The target was a tail protein, or possibly one domain of it, from an unclassified member of the Caudoviricetes, the tailed phages. Its binding site was a largely helical surface with hydrophobic side chains bordered by charged ones.

Target sequence: MKPVPLPTPIKRTPGPEGEDRDVKEVTFREPKGGDLRGFETIAILRMDYNAHRTLIPRICPQVTANDIDAMDPKTLLALQTEVVGFFVE

Starting minibinder (73 residues): SEEQLRRIARRLARLLVRVYYRLRGEPPGDDEEEVIAAIARARNRALDEGTFSNSGAYPLAERIIRRFERRRS

Structure prediction before any mutation:
């Protein structure tokens, strides 16, 4: 499991007593063969949006595809960088 | 933070150089660190200008790598 701090937190509805539920850090697990279905690995390496949008929620349950679509580009880049790292480090 | 983003830019530059040469089955050249720095600087300029393209990150890296390669040939 690899922790990834987010440059901008993912907004969430506060708890019943006003608790801050925003996601400030996420945890990735290492991708396995089953996680790679539905796209070419080269698409991940070349930073293709749809490939990353598909893979990230599979290995990081804290992040949905909707979160990715609403995410600022800098925070998304941080996540995409970590994903590429699994394949080349 | 801006420092965090600069660290991400340099790490990504290093990863994309590694991707480029791995796809070719070759080791990086002697100028690898210079190439990484150039790619990171290009991303930092895009940050300063407010122009980001995550899907454009690899094409940018590829163009810069090929520029350095042409200089050598």

The binder's first helix lay against target residues L77, A78, T81, V84 and V88, reaching P7 at one end and I42 and L45 at the other. Its second and third helices and the loop between them added further contacts. All structures and effects described here came from computational prediction, and binding was never measured. Each design was made from, and compared with, the best one so far, termed the incumbent.

## Design 1: L12H

L12H was predicted to diminish binding sharply. Binder L12, in the first helix, had packed against target M47, L77 and T81, whereas the histidine variant could not be placed with confidence. A polar ring probably suited this mostly nonpolar patch poorly.

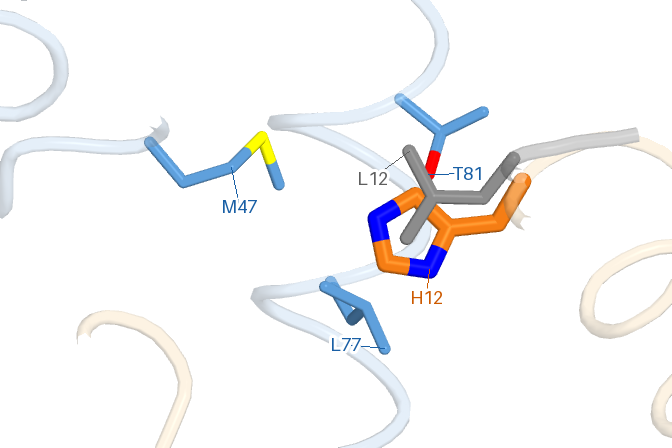
L12H is shown with the old side chain in gray, the new one in orange and target M47, L77 and T81 in blue. These views use one predicted model apiece and draw its polar contacts as dashes; the text goes by what most predictions agree on, which may be fewer bonds.

## Design 2: L12E + R22F

L12E + R22F scored far below the incumbent and gave no reliable complex. Glutamate brought a charge to the same patch, while phenylalanine could not reproduce the hydrogen bonds from binder R22 to the backbone of target F87 and V88. Either substitution could have been responsible.

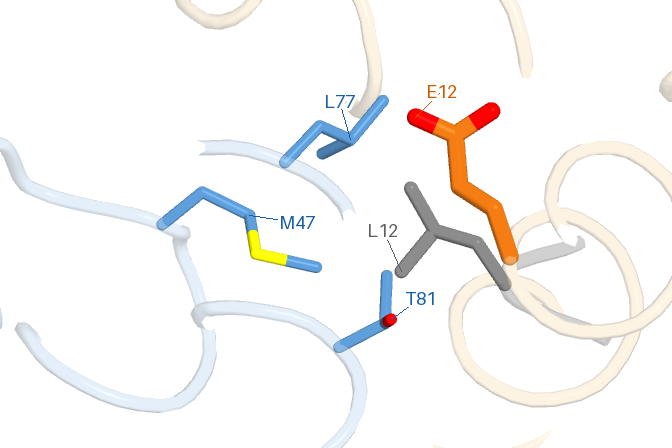
L12E is shown with target M47, L77 and T81.

## Design 3: L16V

With L16V, predicted affinity decreased steeply, and the binding mode became uncertain. Binder L16, in the first helix, had only grazed target L45 and M47, so its contacts did not explain the loss. The shorter, β-branched valine may have disturbed the helix or its packing.

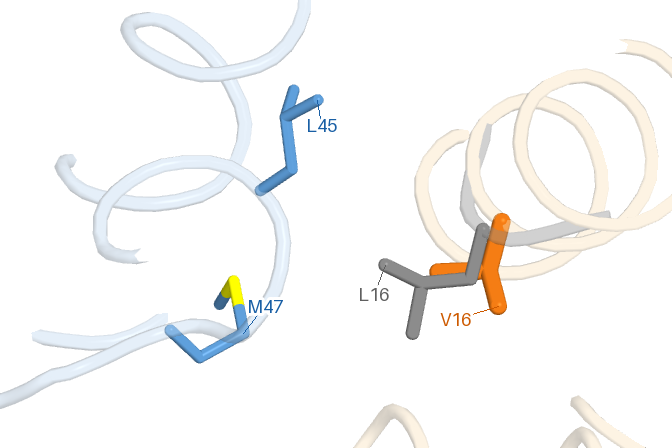
L16V appears beside target L45 and M47.

## Design 4: L12T

L12T left predicted affinity essentially unchanged and was not retained. Threonine kept the contact with target L77 and hydrogen-bonded to T81, while binder L16 took over packing against target M47. These gains may have offset losses elsewhere, including the bond from binder R22 to target F87.

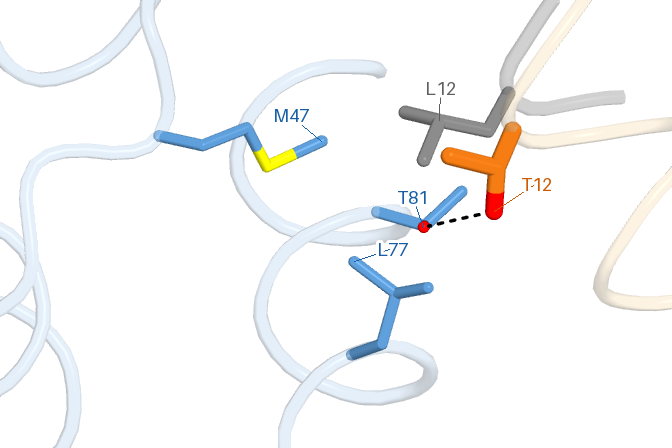
L12T is drawn with target M47, L77 and T81.

## Design 5: L15F

L15F was predicted to diminish binding greatly. Binder L15, in the first helix, had nestled among target T81, V84, G85, V88 and E89. No dependable arrangement emerged with phenylalanine, suggesting that the ring was too bulky for this close fit.

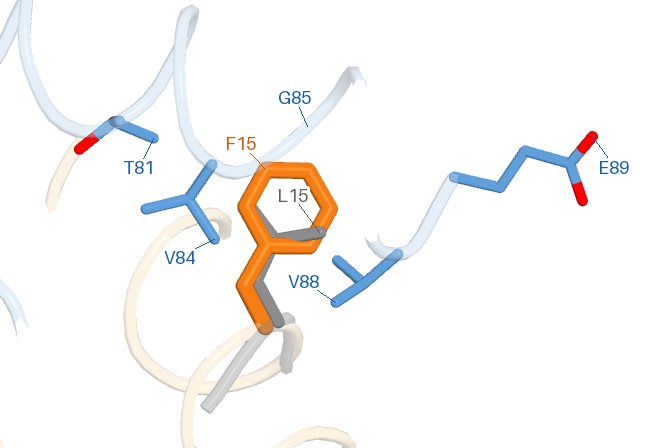
L15F is shown with target T81, V84, G85, V88 and E89.

## Design 6: L12M

L12M scored below the incumbent, and its placement was uncertain. Methionine preserved hydrophobicity, so its longer, more flexible chain may simply have fitted target M47, L77 and T81 less well than leucine.

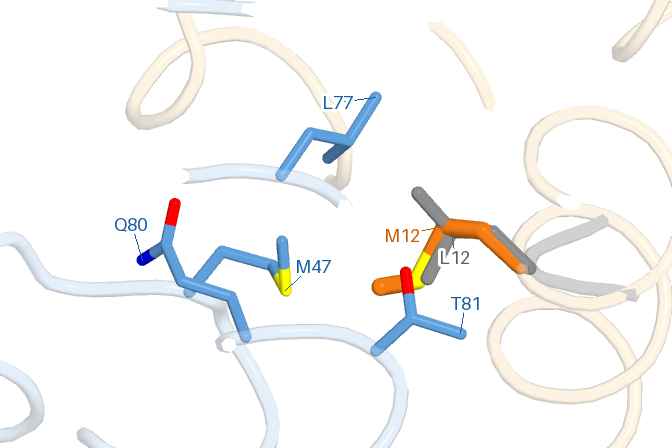
L12M appears with target M47, L77, Q80 and T81.

## Design 7: Q4L

Q4L scored about level with the incumbent and was set aside. Near the start of the first helix, both glutamine and leucine rested against target P7, and the added hydrophobicity brought no evident benefit.

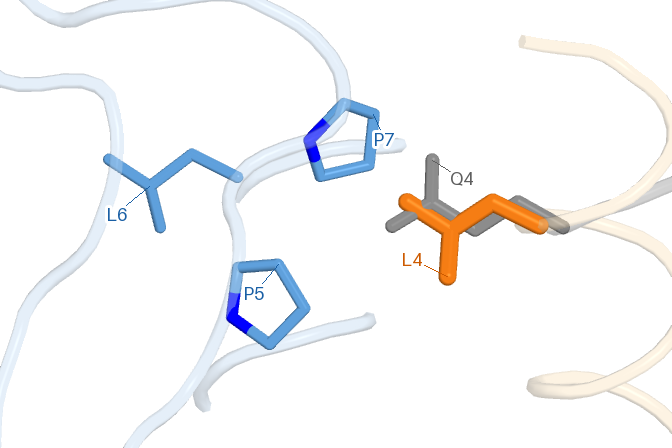
Q4L is drawn beside target P5, L6 and P7.

## Design 8: R11Y

Predicted affinity decreased with R11Y, which yielded no well-defined complex. Binder R11, in the first helix, had packed against target T81 and formed salt bridges with E82 and E89. Losing these bridges probably outweighed any relief of repulsion from target K2.

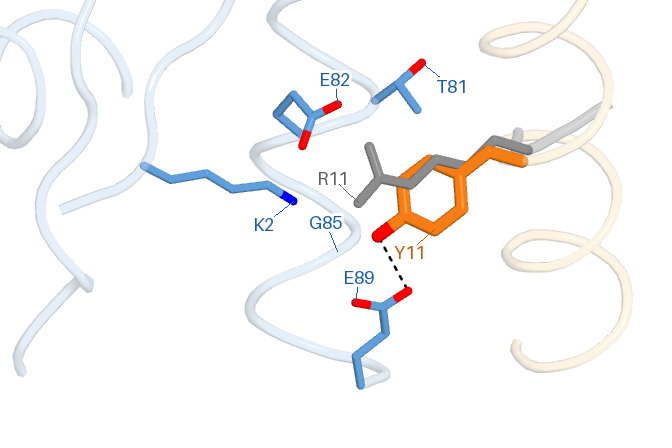
R11Y is shown with target K2, T81, E82, G85 and E89.

## Design 9: R11K + A57F

R11K + A57F was predicted to diminish binding, and no reliable interface was obtained. Lysine kept the charge but may have bridged target E82 and E89 less well than arginine. In the third helix, phenylalanine may have crowded target M47, which alanine had touched. The two effects could not be separated.

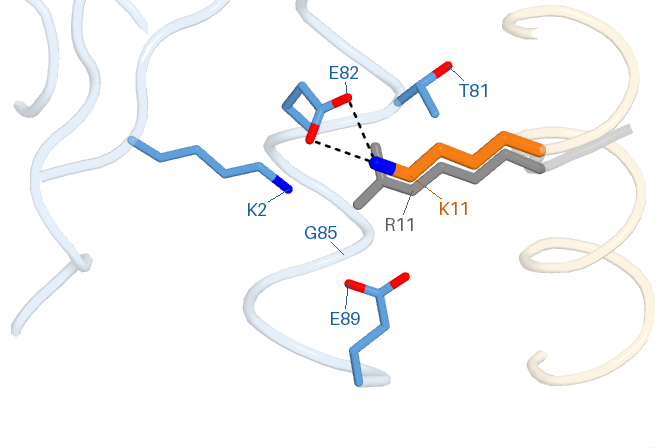
R11K appears with target K2, T81, E82, G85 and E89.

## Design 10: I36V

I36V was predicted to boost binding and was carried forward. Neither side chain at this second-helix position made steady contact with the target, and binder N54 lost its contacts with target P73 and L77. The contacts therefore did not explain the gain.

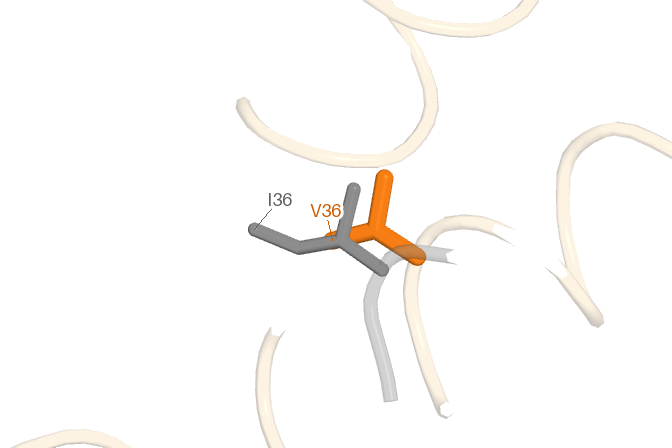
I36V is shown with no target residue near enough to draw.

## Design 11: R43L

R43L scored above the incumbent and was retained. Binder R43, in the second helix, had leaned on target L77, whereas leucine made no persistent target contact. The benefit may have been indirect, perhaps through better packing within the binder.

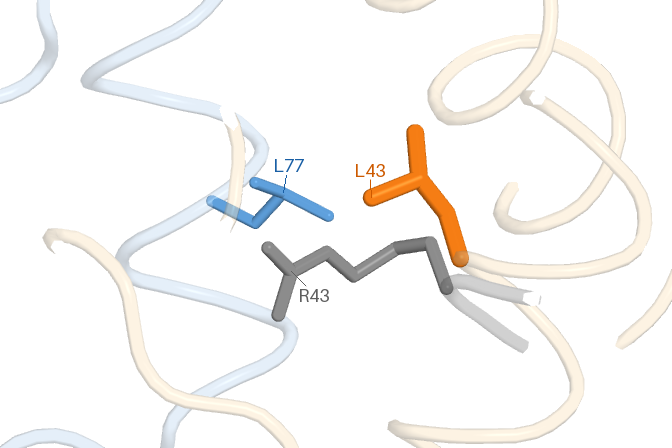
R43L is drawn with target L77.

## Design 12: L12F

Predicted affinity decreased markedly with L12F, and the binder could no longer be positioned reliably. As with histidine, a rigid ring apparently did not fit where leucine had met target M47, L77 and T81, even though this one was nonpolar.

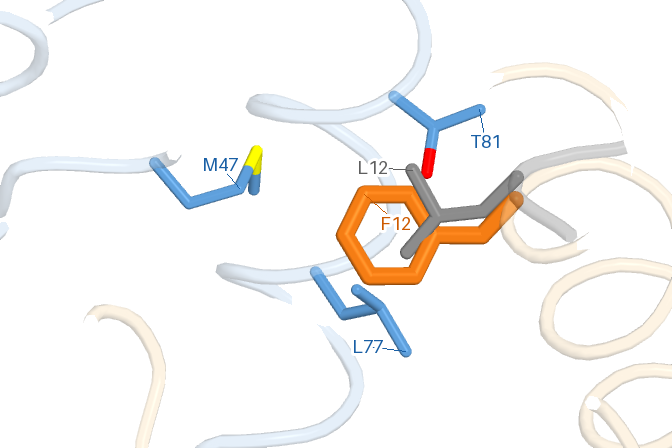
L12F appears beside target M47, L77 and T81.

## Design 13: S55N

With S55N, predicted affinity increased, and the design became the incumbent. Serine in the binder's loop had only brushed target R46 and M47. The longer asparagine hydrogen-bonded to the backbone of target Y49, plausibly anchoring the loop, and binder L16 gained packing against target M47.

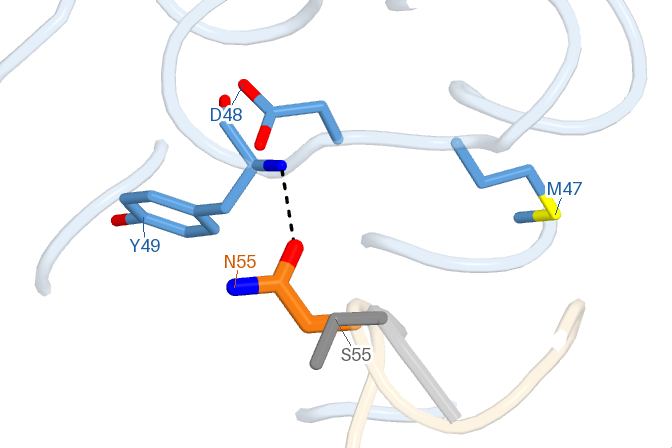
S55N is shown with target M47, D48 and Y49.

## Design 14: L47I

L47I scored below the incumbent. In the binder's second helix, leucine had touched target P73 and K74, but isoleucine reached only K74. Binder L16 and A57 also lost contact with target M47, suggesting that the altered branching shifted the fit more widely.

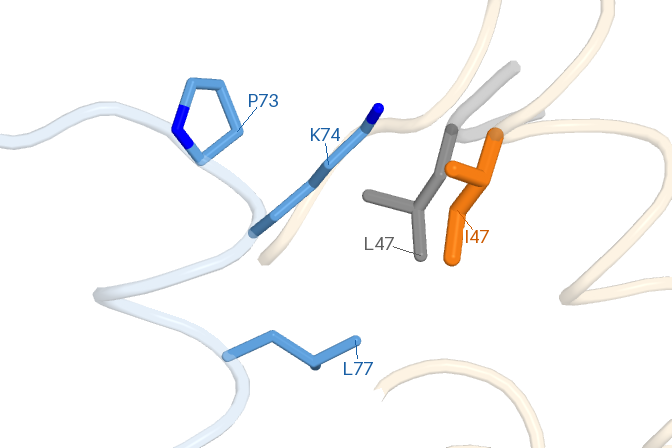
L47I is drawn with target P73, K74 and L77.

## Design 15: L12A

L12A was predicted to boost binding and was kept. Alanine gave up target M47 but still touched L77 and T81, which gained packing from binder I8 and L15, respectively. The small side chain may have let the helices settle closer, outweighing losses such as the hydrogen bonds from binder Q4 and R22 to the backbone of target P5 and V88.

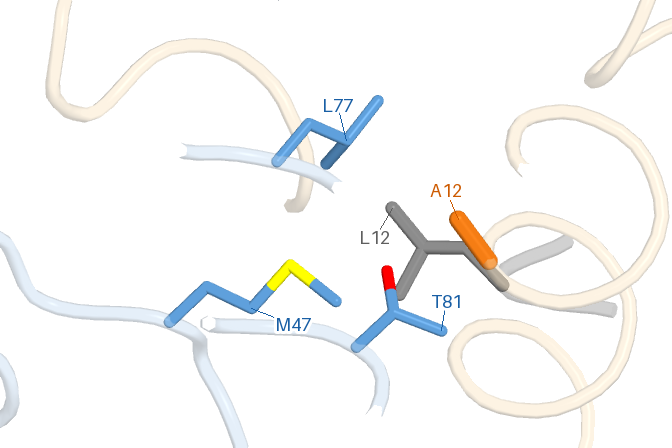
L12A appears with target M47, L77 and T81.

## Design 16: A12Q

A12Q scored far below the incumbent. Glutamine restored packing against target M47 and hydrogen-bonded to T81, but binder Q4, L15 and N54 lost their packing against target P7, T81 and Y49, respectively. Accommodating a long polar side chain apparently cost more than its local contacts returned.

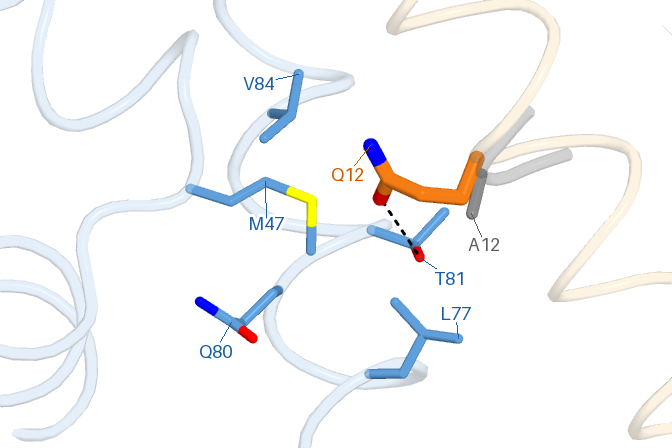
A12Q is shown with target M47, L77, Q80, T81 and V84.

## Design 17: Q4L + F52L

Predicted affinity increased with Q4L + F52L, and both substitutions were retained. Binder L4 kept the contact with target P7. In the loop, binder F52 had skimmed target P73, whereas L52 made no lasting contact. Binder R11 also gained packing against target E82. The earlier neutrality of Q4L hinted at a role for F52L, but neither was tested alone in this background.

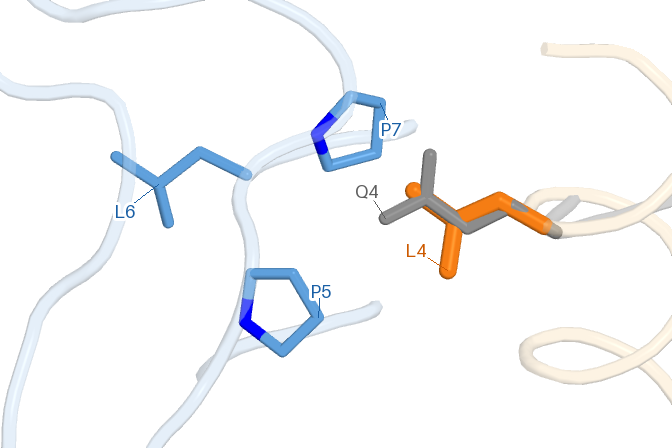
Q4L appears beside target P5, L6 and P7.

## Design 18: N54T

N54T had no appreciable effect on predicted binding and was not adopted. Threonine in the binder's loop packed against target Y49 as asparagine had, suggesting that either small polar residue sufficed, although binder L23 lost contact with target R46.

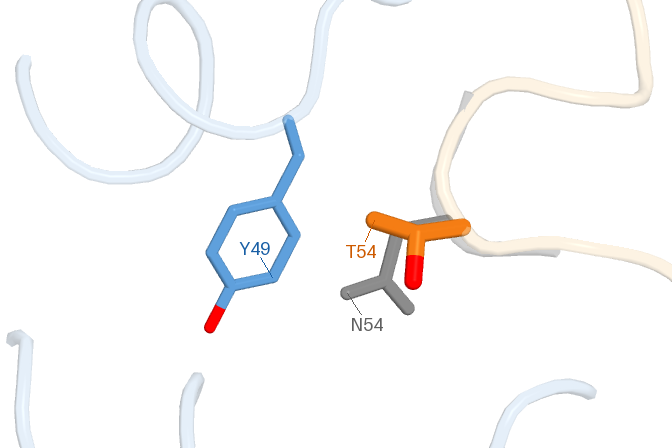
N54T is drawn with target Y49.

## Final design and target preferences

Design 17 was the best overall and scored far above the starting binder. It carried Q4L + L12A + I36V + R43L + F52L + S55N, and its interface was predicted with confidence.

Final sequence: SEELLRRIARRAARLLVRVYYRLRGEPPGDDEEEVVAAIARALNRALDEGTLSNNGAYPLAERIIRRFERRRS

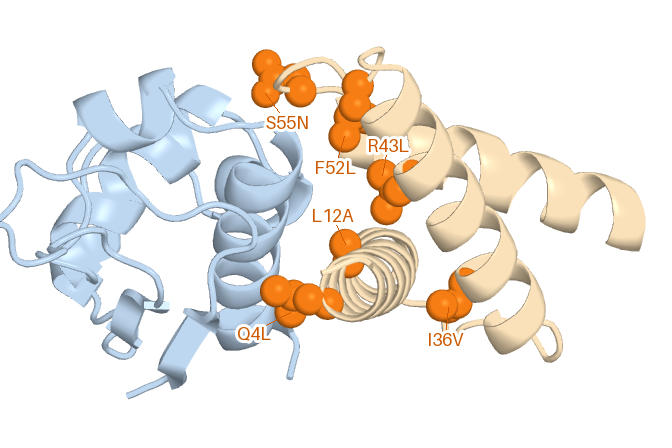
The final complex is shown with the target in pale blue, the binder in pale orange and the side chains that differ from the start as orange spheres.

The predictions favored an aliphatic face on the binder's first helix, with L4, L5 and I8 around target P7, L15 against target T81, V84 and V88, and L16, V19 and L23 against target M47, L45 and I42. Binder position 12 did best with alanine, although leucine and threonine were tolerated. Arginines complemented this face, binder R11 pairing with target E82 and E89, and binder R22 bonding to the backbone of target F87.

Beyond that helix, the predictions favored leucine at binder position 47, against target P73 and K74, and asparagine at 55, bonded to the backbone of target Y49. Binder D48 formed a salt bridge with target K74, and binder Y58 rested on target R46, though neither was varied. Binder V36 and L43 were favored without steady target contact.

The changes to avoid, according to the predictions, were rings or long side chains at binder position 12, phenylalanine at 15, β-branched replacements for leucine at 16 and 47, and loss of the positive charge at 11.